The target is a SpoVT-AbrB domain-containing protein. The site bound by the nanobody discussed here spans strands, adjoining loops and a short stretch of helix, with a mix of hydrophobic and charged side chains. All the structures and binding effects below are computed, and none is measured.

Target sequence: MVVEAFSKVTTNYVVTIPTAIRKAYPMTMGDIMRVSIAKNGNEPALKLVKAYARVSPTRVLSVDPQNAERPLQFEFEDFATVSRNYRMKIPAKLLRHFPVSPGDIVKFIYDENEKVIKVIRSQ

Starting nanobody: EVQLVESGGGQVETGGSLRLSCQASGSTSDIFLSAWFRQRPGKEREFVATIFLGGPYKTYGSSVKGRFTISRDNAKSTVYLQMNSLKPEDTAVYYCYALHSLRDSWGQGTQVTVSS

Folding the sequences together gives this model.
Amino acid sequence: MVVEAFSKVTTNYVVTIPTAIRKAYPMTMGDIMRVSIAKNGNEPALKLVKAYARVSPTRVLSVDPQNAERPLQFEFEDFATVSRNYRMKIPAKLLRHFPVSPGDIVKFIYDENEKVIKVIRSQ
Amino acid sequence: EVQLVESGGGQVETGGSLRLSCQASGSTSDIFLSAWFRQRPGKEREFVATIFLGGPYKTYGSSVKGRFTISRDNAKSTVYLQMNSLKPEDTAVYYCYALHSLRDSWGQGTQVTVSS
């Protein structure tokens, strides 16, 4: 099953994770996502996976050692927190390699077989 | 497993040009991004340029934009860095980099020295 939905990039490079995506890939405020430069076909993409789950105001737990404890790939990965209203700021160092501008529309794609979220530019 | 081998480094005078090559071998079919990084004396390794191998997407560090050009020859599994208008501050070890679906690979590095 593939779920697709759209979100607008704000002036602060924040996106709202769409409801259809969150229903297929559950998350909550305070969860920490591992965000990576990836591809979708021949296009640059972001890959999102949950690395840490928020279990209290001061504590997170690793969801999967491969997503949480593995060292970040130099330049091409970072962590991002799911904030209130399921907003997430695109990490600044990744914007060099995933060229979006404020006002752009991005597409979130969830493929149940891969169990990851991809974000691509819409056009 | 991917192996990356850089070549084309050397010594050149200020204002000169060099072309670096990075040949990939091994399991190269899932490489989707190649890049150059450099490490200047006493500094941390820093980003120079990237190229997505499936399309026209390239990026450059601000200190090299307009002077350096990254390109590729997929038939030879080779990525190039054309360096023009070289300055003494471009003196560094230059590293080739490849990003796979699950991991990354680094070359051994090639020295570039720009004399005044």

Numbering runs sequentially along each chain, without an antibody scheme. Initially, the binder's Leu33, Phe37, Thr50, Tyr97 and Leu99 gather around target Phe76, while its Phe32 lies against target Ile37, Ala38 and Lys39. CDR2 also reaches target Pro44, Arg96 and His97. Each variant is made from the best design so far, called the parent sequence.

The first variant changes leucine 33 to lysine in CDR1, with phenylalanine 52 to tyrosine and threonine 59 to glycine in CDR2. It is predicted to perform far worse than the parent sequence. Binder Leu33 had rested on target Phe76, Phe52 on target Ile37 and Pro44, and Thr59 had hydrogen-bonded to target His97. No reliable bound arrangement emerges, so a charge beside the Phe76 ring is only one possible cause.

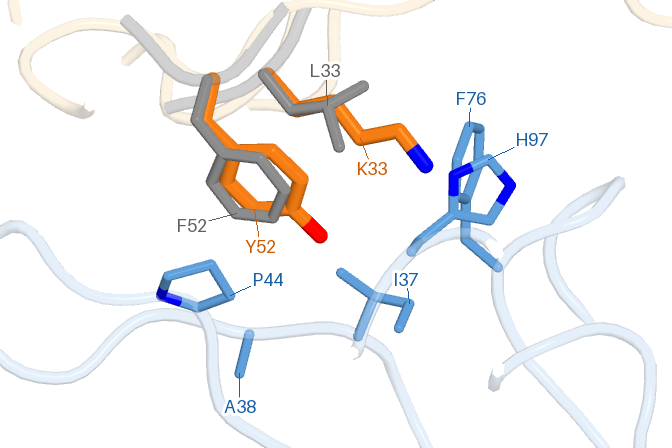
Phenylalanine 52 to tyrosine and leucine 33 to lysine, overlaid on the parent pose, with old side chains gray, new ones orange and target residues, including Ile37, Pro44 and Phe76, blue. In every panel, a dashed line is a polar contact in that particular model; the text counts only contacts that most of the models share.

Changing glycine 54 to phenylalanine in CDR2 and leucine 102 to phenylalanine in CDR3 gives more favorable predicted binding. Where the glycine only grazed target Asn42, the new ring lies against Lys39, Asn42, Glu43 and Pro44. Binder Phe102 merely brushes target Arg70 and Gln73, and Thr59 loses its hydrogen bond to target His97. The added CDR2 packing may help, though the changes are not separated. Both carry forward.

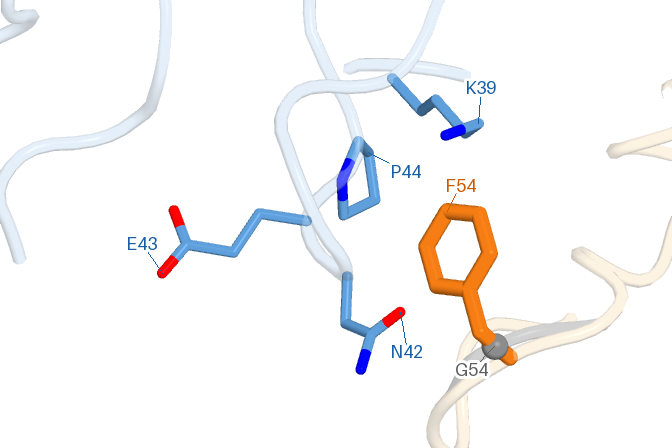
Glycine 54 to phenylalanine, beside target Lys39, Asn42, Glu43 and Pro44.

With tyrosine 97 to arginine, serine 101 to tyrosine and arginine 103 to lysine, all in CDR3, one would expect much weaker binding. Binder Arg97 still meets target Phe76 and adds a hydrogen bond to the Phe74 backbone, but the new tyrosine finds no lasting partner. Position 103 loses its backbone hydrogen bond to target Gln73, and binder Trp106 leaves target Phe74. Those losses may outweigh the new bond.

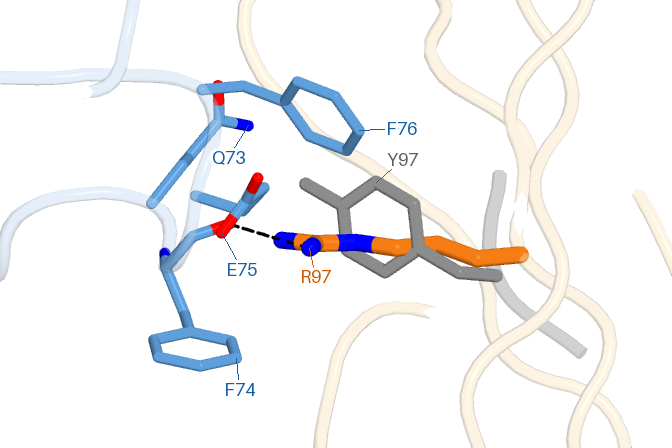
Tyrosine 97 to arginine, with target Gln73 through Phe76.

Another CDR3 variant takes tyrosine 97 to leucine, leucine 99 to tryptophan and aspartate 104 to valine, and is predicted to outperform the parent sequence. Binder Trp99 keeps the leucine's contacts with target Ile37, Gln73 and Phe76, reaches Glu77 and hydrogen-bonds to the Ile37 backbone. Where the aspartate hardly engaged, Val104 packs against target Gln73 and Phe76 and bonds to Gln73 through its backbone. Binder position 97 shifts from target Phe76 to Phe74. More nonpolar surface, located by hydrogen bonds, plausibly suits this patch, but the credit belongs to the set. All three join the parent sequence.

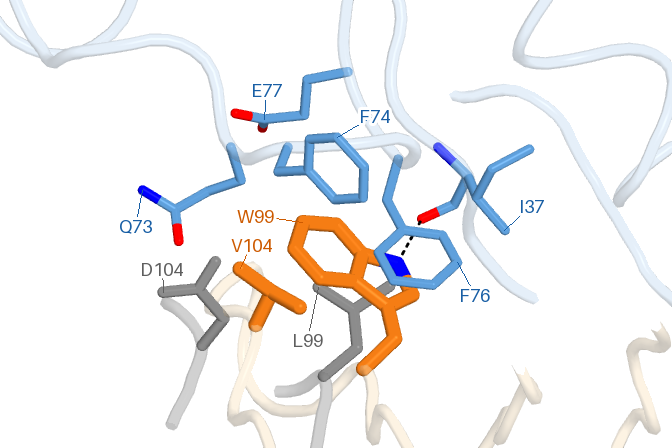
Leucine 99 to tryptophan and aspartate 104 to valine, among target Ile37, Gln73, Phe74, Phe76 and Glu77.

Next come leucine 33 to aspartate in CDR1, plus glycine 55 to glutamate and threonine 59 to aspartate in CDR2. Simulated binding is far less favorable, with no dependable placement of the nanobody. Binder Leu33 had touched target Phe76 and His97, Thr59 had bonded to the target Arg96 backbone, and Gly55 had no regular partner. Carboxylates are costly to strip of water, which could matter especially beside Phe76.

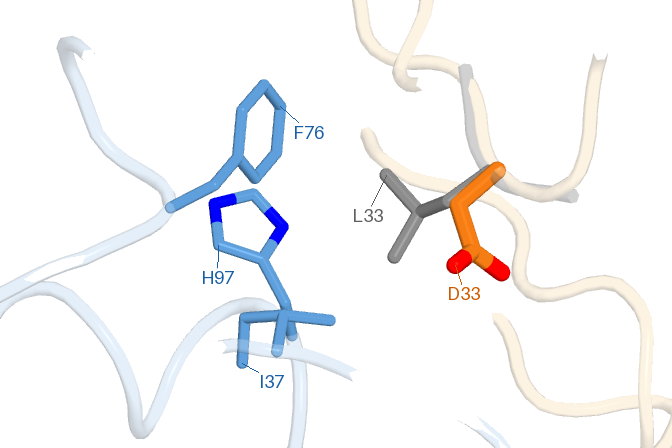
Leucine 33 to aspartate, overlaid on the parent pose near target Ile37, Phe76 and His97.

Changing phenylalanine 32 to histidine in CDR1 and tryptophan 99 to glutamate in CDR3 is expected to weaken binding greatly. Both original rings contact target Ile37, the phenylalanine extending to Lys39 and the tryptophan to Phe76 and Glu77. The new complex is too uncertain to read, but glutamate would probably sacrifice packing and bring a like charge near target Glu77.

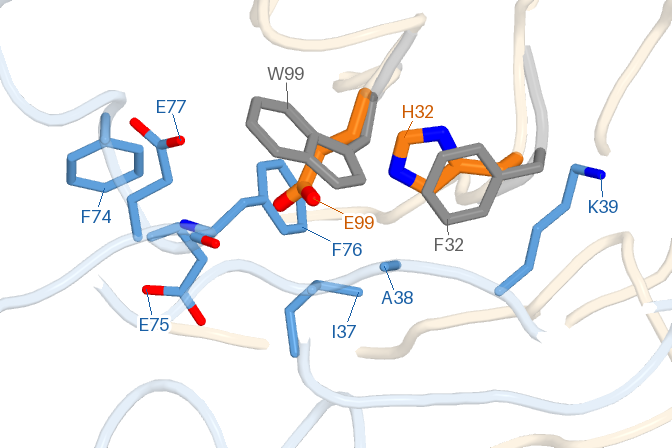
Tryptophan 99 to glutamate and phenylalanine 32 to histidine, superimposed on the parent pose by target Ile37, Lys39, Phe76 and Glu77.

The form with phenylalanine 32 to valine, phenylalanine 102 to tryptophan and arginine 103 to tyrosine performs worse in the predictions. Binder Val32 retains only target Ala38, giving up Ile37 and Lys39. Binder Phe102, which by now sits on target Ser36, Ala38 and Lys47, is replaced by a ring that meets Gln66 and Arg70 instead. Position 103 stays peripheral. Thinner coverage of the target strand is a reasonable explanation.

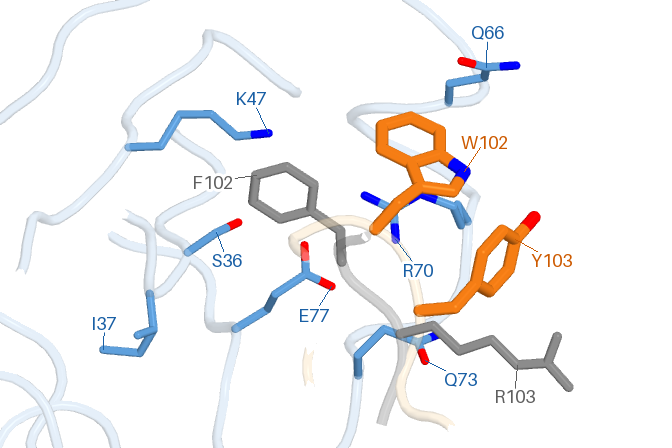
Phenylalanine 102 to tryptophan and arginine 103 to tyrosine, with target Ser36, Lys47, Gln66, Arg70 and Gln73.

Pairing phenylalanine 52 to proline with phenylalanine 102 to tyrosine makes modelled binding far less favorable. In the parent sequence, Phe52 touches target Pro44, and Phe102 covers target Ser36, Ala38 and Lys47. Proline removes an aromatic ring and could distort CDR2, while tyrosine adds a hydroxyl to accommodate in CDR3. Without a trustworthy pose, both explanations remain guesses.

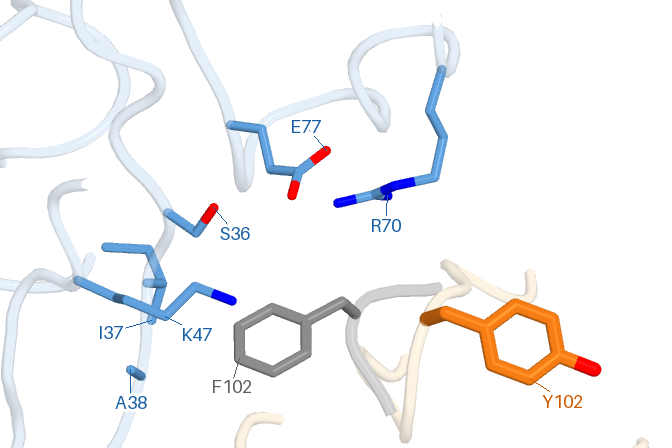
Phenylalanine 102 to tyrosine, overlaid on the parent pose near target Ser36, Ala38, Lys47 and Arg70.

With arginine 103 to threonine alone, one would expect about equally tight binding. Either residue only skims target Gln73, suggesting that this CDR3 position needs neither length nor positive charge. The parent sequence keeps arginine.

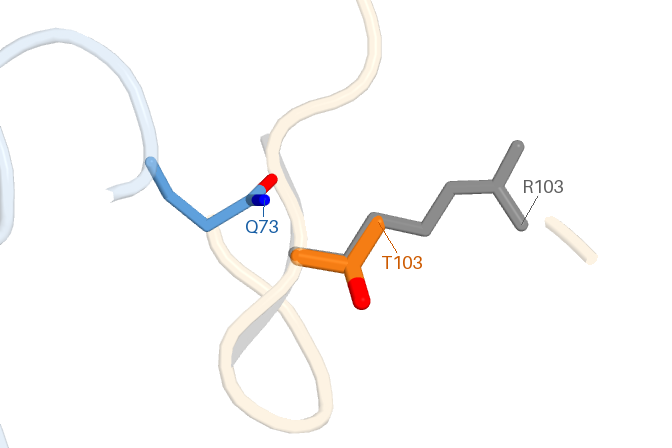
Arginine 103 to threonine, next to target Gln73.

A CDR2 variant combining threonine 50 to tyrosine, phenylalanine 52 to glutamate and phenylalanine 54 to serine is predicted to fare far worse. The original residues meet target His97, Pro44 and Asn42 respectively, the threonine with a hydrogen bond. The variant settles into no convincing complex. Tyrosine may be too bulky beside target His97, and glutamate seems a poor partner for the nonpolar ring of Pro44.

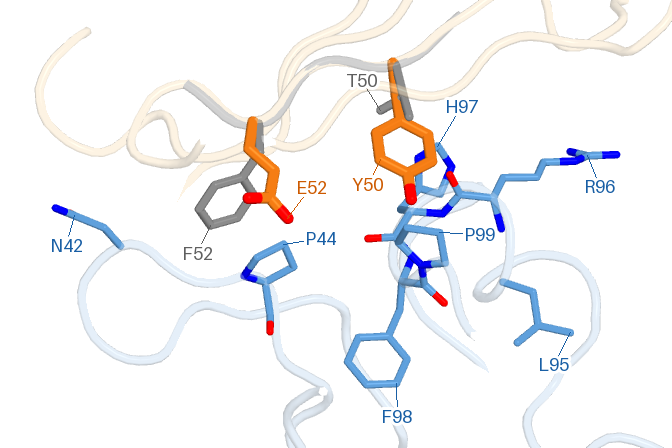
Phenylalanine 52 to glutamate and threonine 50 to tyrosine, laid over the parent pose with target Asn42, Pro44, Arg96 and His97.

Changing tyrosine 57 to phenylalanine in CDR2 leaves simulated binding about as favorable as before. The ring stays on target Pro44 and picks up Arg121, while packing lapses between binder Leu33 and target His97, and between binder Thr59 and target Arg96. The hydroxyl appears dispensable, but the change is not kept.

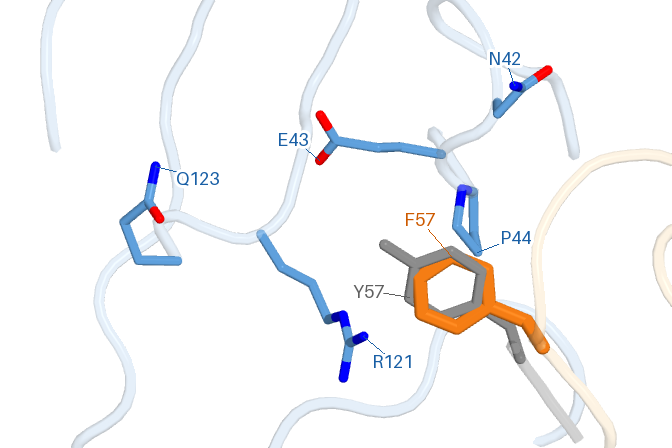
Tyrosine 57 to phenylalanine, near target Glu43, Pro44 and Arg121.

Phenylalanine 54 to serine, now on its own, is expected to bind about as tightly as the parent sequence. In this background the ring contacts only target Asn42, and serine keeps that contact while adding a hydrogen bond. A small polar residue can apparently substitute, which points toward positions 50 and 52 in the earlier triple change. Phe54 stays.

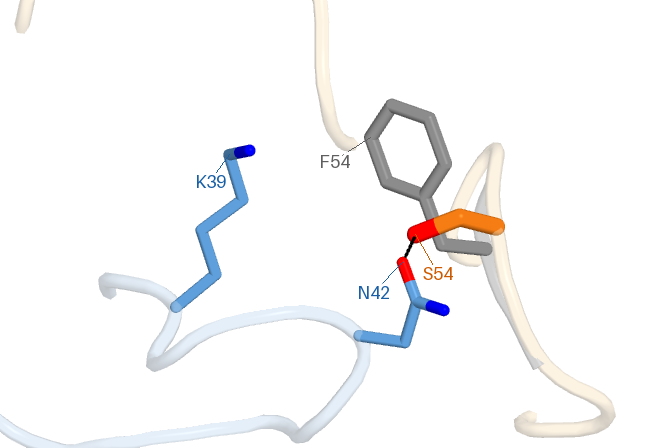
Phenylalanine 54 to serine, beside target Lys39 and Asn42.

Combining phenylalanine 52 to leucine, phenylalanine 102 to tyrosine and valine 104 to phenylalanine gives far poorer predicted performance. These positions had covered target Pro44, the Ser36 and Lys47 region, and Gln73 and Phe76. A ring might crowd the space that valine occupies, but the new contacts cannot be assigned with confidence, so the cause stays open.

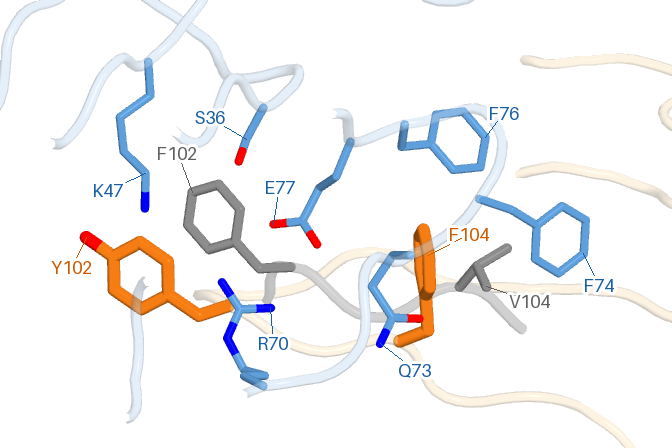
Phenylalanine 102 to tyrosine and valine 104 to phenylalanine, with target Ser36, Lys47, Gln73 and Phe76.

The serine 101 to asparagine variant, in CDR3, is predicted to bind more favorably than the parent sequence. Neither residue holds a steady contact with the target, so direct interactions do not explain this. Elsewhere, binder Phe52 regains target Ile37, and Phe54 regains target Lys39 and Glu43. An indirect effect on loop shape or seating is possible. Asn101 carries forward.

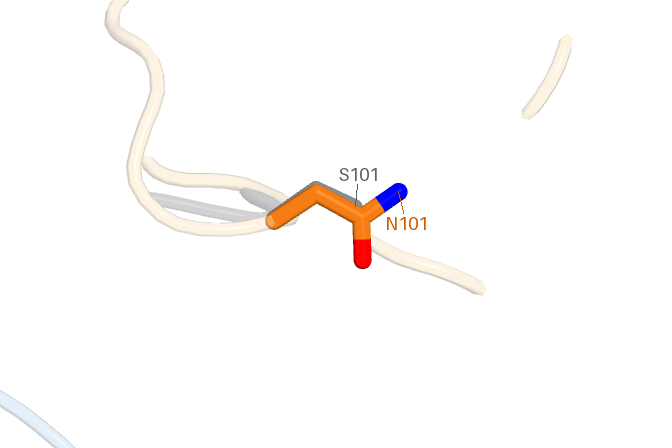
Serine 101 to asparagine, with no target residue near enough to draw.

With phenylalanine 54 to aspartate and valine 104 to threonine, one would expect weaker binding. Binder Asp54 forms a salt bridge with target Lys39 but gives up the ring's packing across Lys39, Asn42, Glu43 and Pro44, and binder Phe52 loses target Ile37. Thr104 preserves the valine's contacts and adds a hydrogen bond to the target Phe74 backbone. The new polar interactions seemingly fail to repay the lost packing and the cost of shedding water.

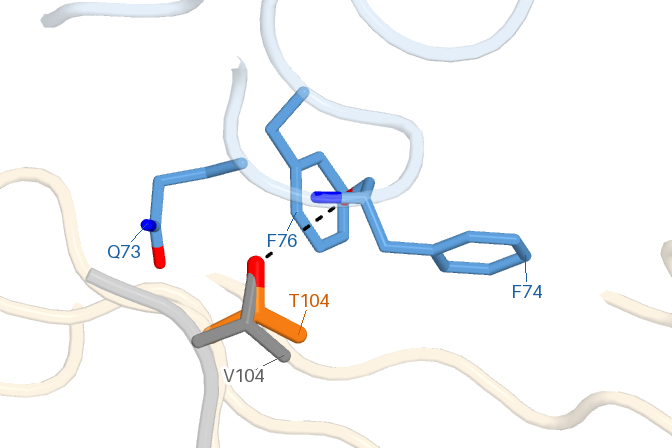
Valine 104 to threonine, against target Gln73, Phe74 and Phe76.

The form carrying phenylalanine 32 to tyrosine, phenylalanine 52 to leucine and tryptophan 99 to phenylalanine is computed to perform far worse. All three original side chains, one from each CDR, converge on target Ile37, and phenylalanine cannot donate the indole's hydrogen bond. No credible pose results, so the individual effects are unclear, but conservative-looking changes may add up when they share a patch.

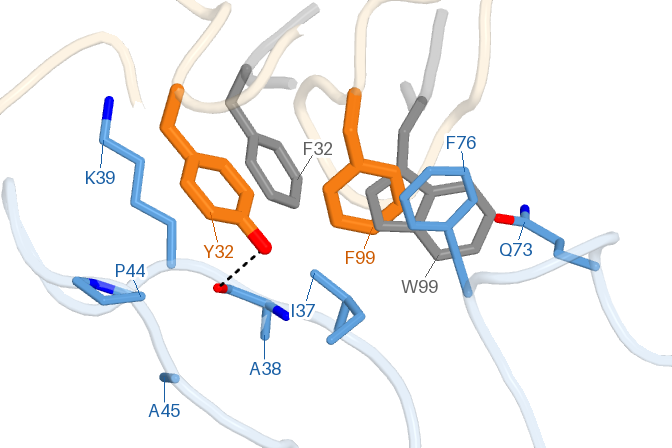
Tryptophan 99 to phenylalanine and phenylalanine 32 to tyrosine, around target Ile37, Ala38, Lys39 and Phe76.

Changing threonine 50 to phenylalanine in CDR2 makes simulated binding far less favorable. The ring still touches target His97, but the hydrogen bond is gone. Binder Phe52 moves from target Ile37 toward Lys39 and Glu43, and binder Phe54 loses target Glu43 and Pro44. This isolated change suggests that bulk here both removes a useful polar contact and displaces the loop's other residues.

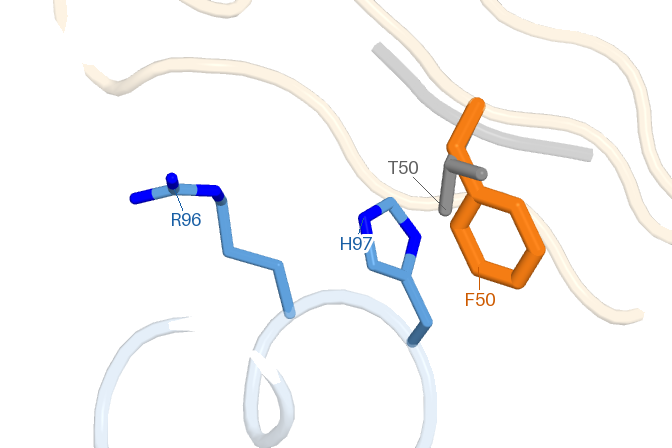
Threonine 50 to phenylalanine, beside target Arg96 and His97.

The best design overall is the one that acquired Asn101, and it also carries Phe54, Leu97, Trp99, Phe102 and Val104. It is predicted to bind far better than the starting nanobody, with a confidently modelled interface.

Final sequence: EVQLVESGGGQVETGGSLRLSCQASGSTSDIFLSAWFRQRPGKEREFVATIFLFGPYKTYGSSVKGRFTISRDNAKSTVYLQMNSLKPEDTAVYYCLAWHNFRVSWGQGTQVTVSS

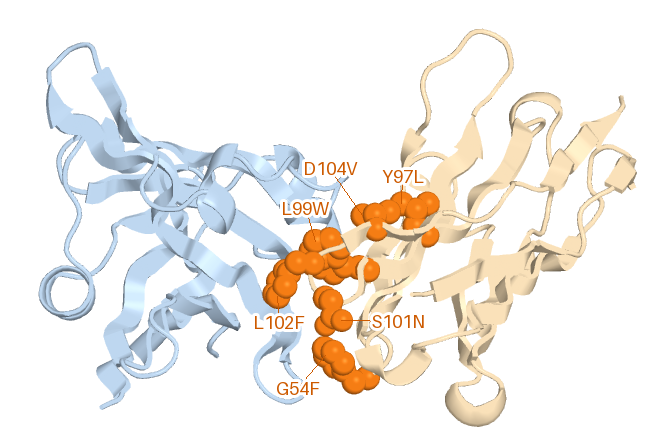
The final complex, with the target pale blue, the binder pale orange and side chains that differ from the start as orange spheres.

For this target, the predictions favor broad hydrophobic coverage of its Ile37 strand and its Phe74 and Phe76 rings. On the binder, that means Phe32, Phe52 and Phe102 along the strand, Trp99 spanning target Ile37 and Phe76, and aliphatic Leu33, Leu97 and Val104 around the rings, supported by framework Phe37 and Trp106. Most of this evidence comes from grouped changes, so it supports the arrangement more firmly than any single residue. At the target's Arg96 and His97, the favored partners are small, hydrogen-bonding threonines at binder positions 50 and 59, alongside framework Phe47.

Asparagine is preferred at binder position 101, despite having no steady contact. The edges allow more freedom, since Ser54, Phe57 and Thr103 each leave predicted binding about unchanged in the background tested. The predictions argue against a bulky ring at position 50, and against combinations that put charge at 33, 52, 97 or 99 or replace the phenylalanines at 32 and 52. They also caution against giving up packing just to gain a salt bridge or hydrogen bond.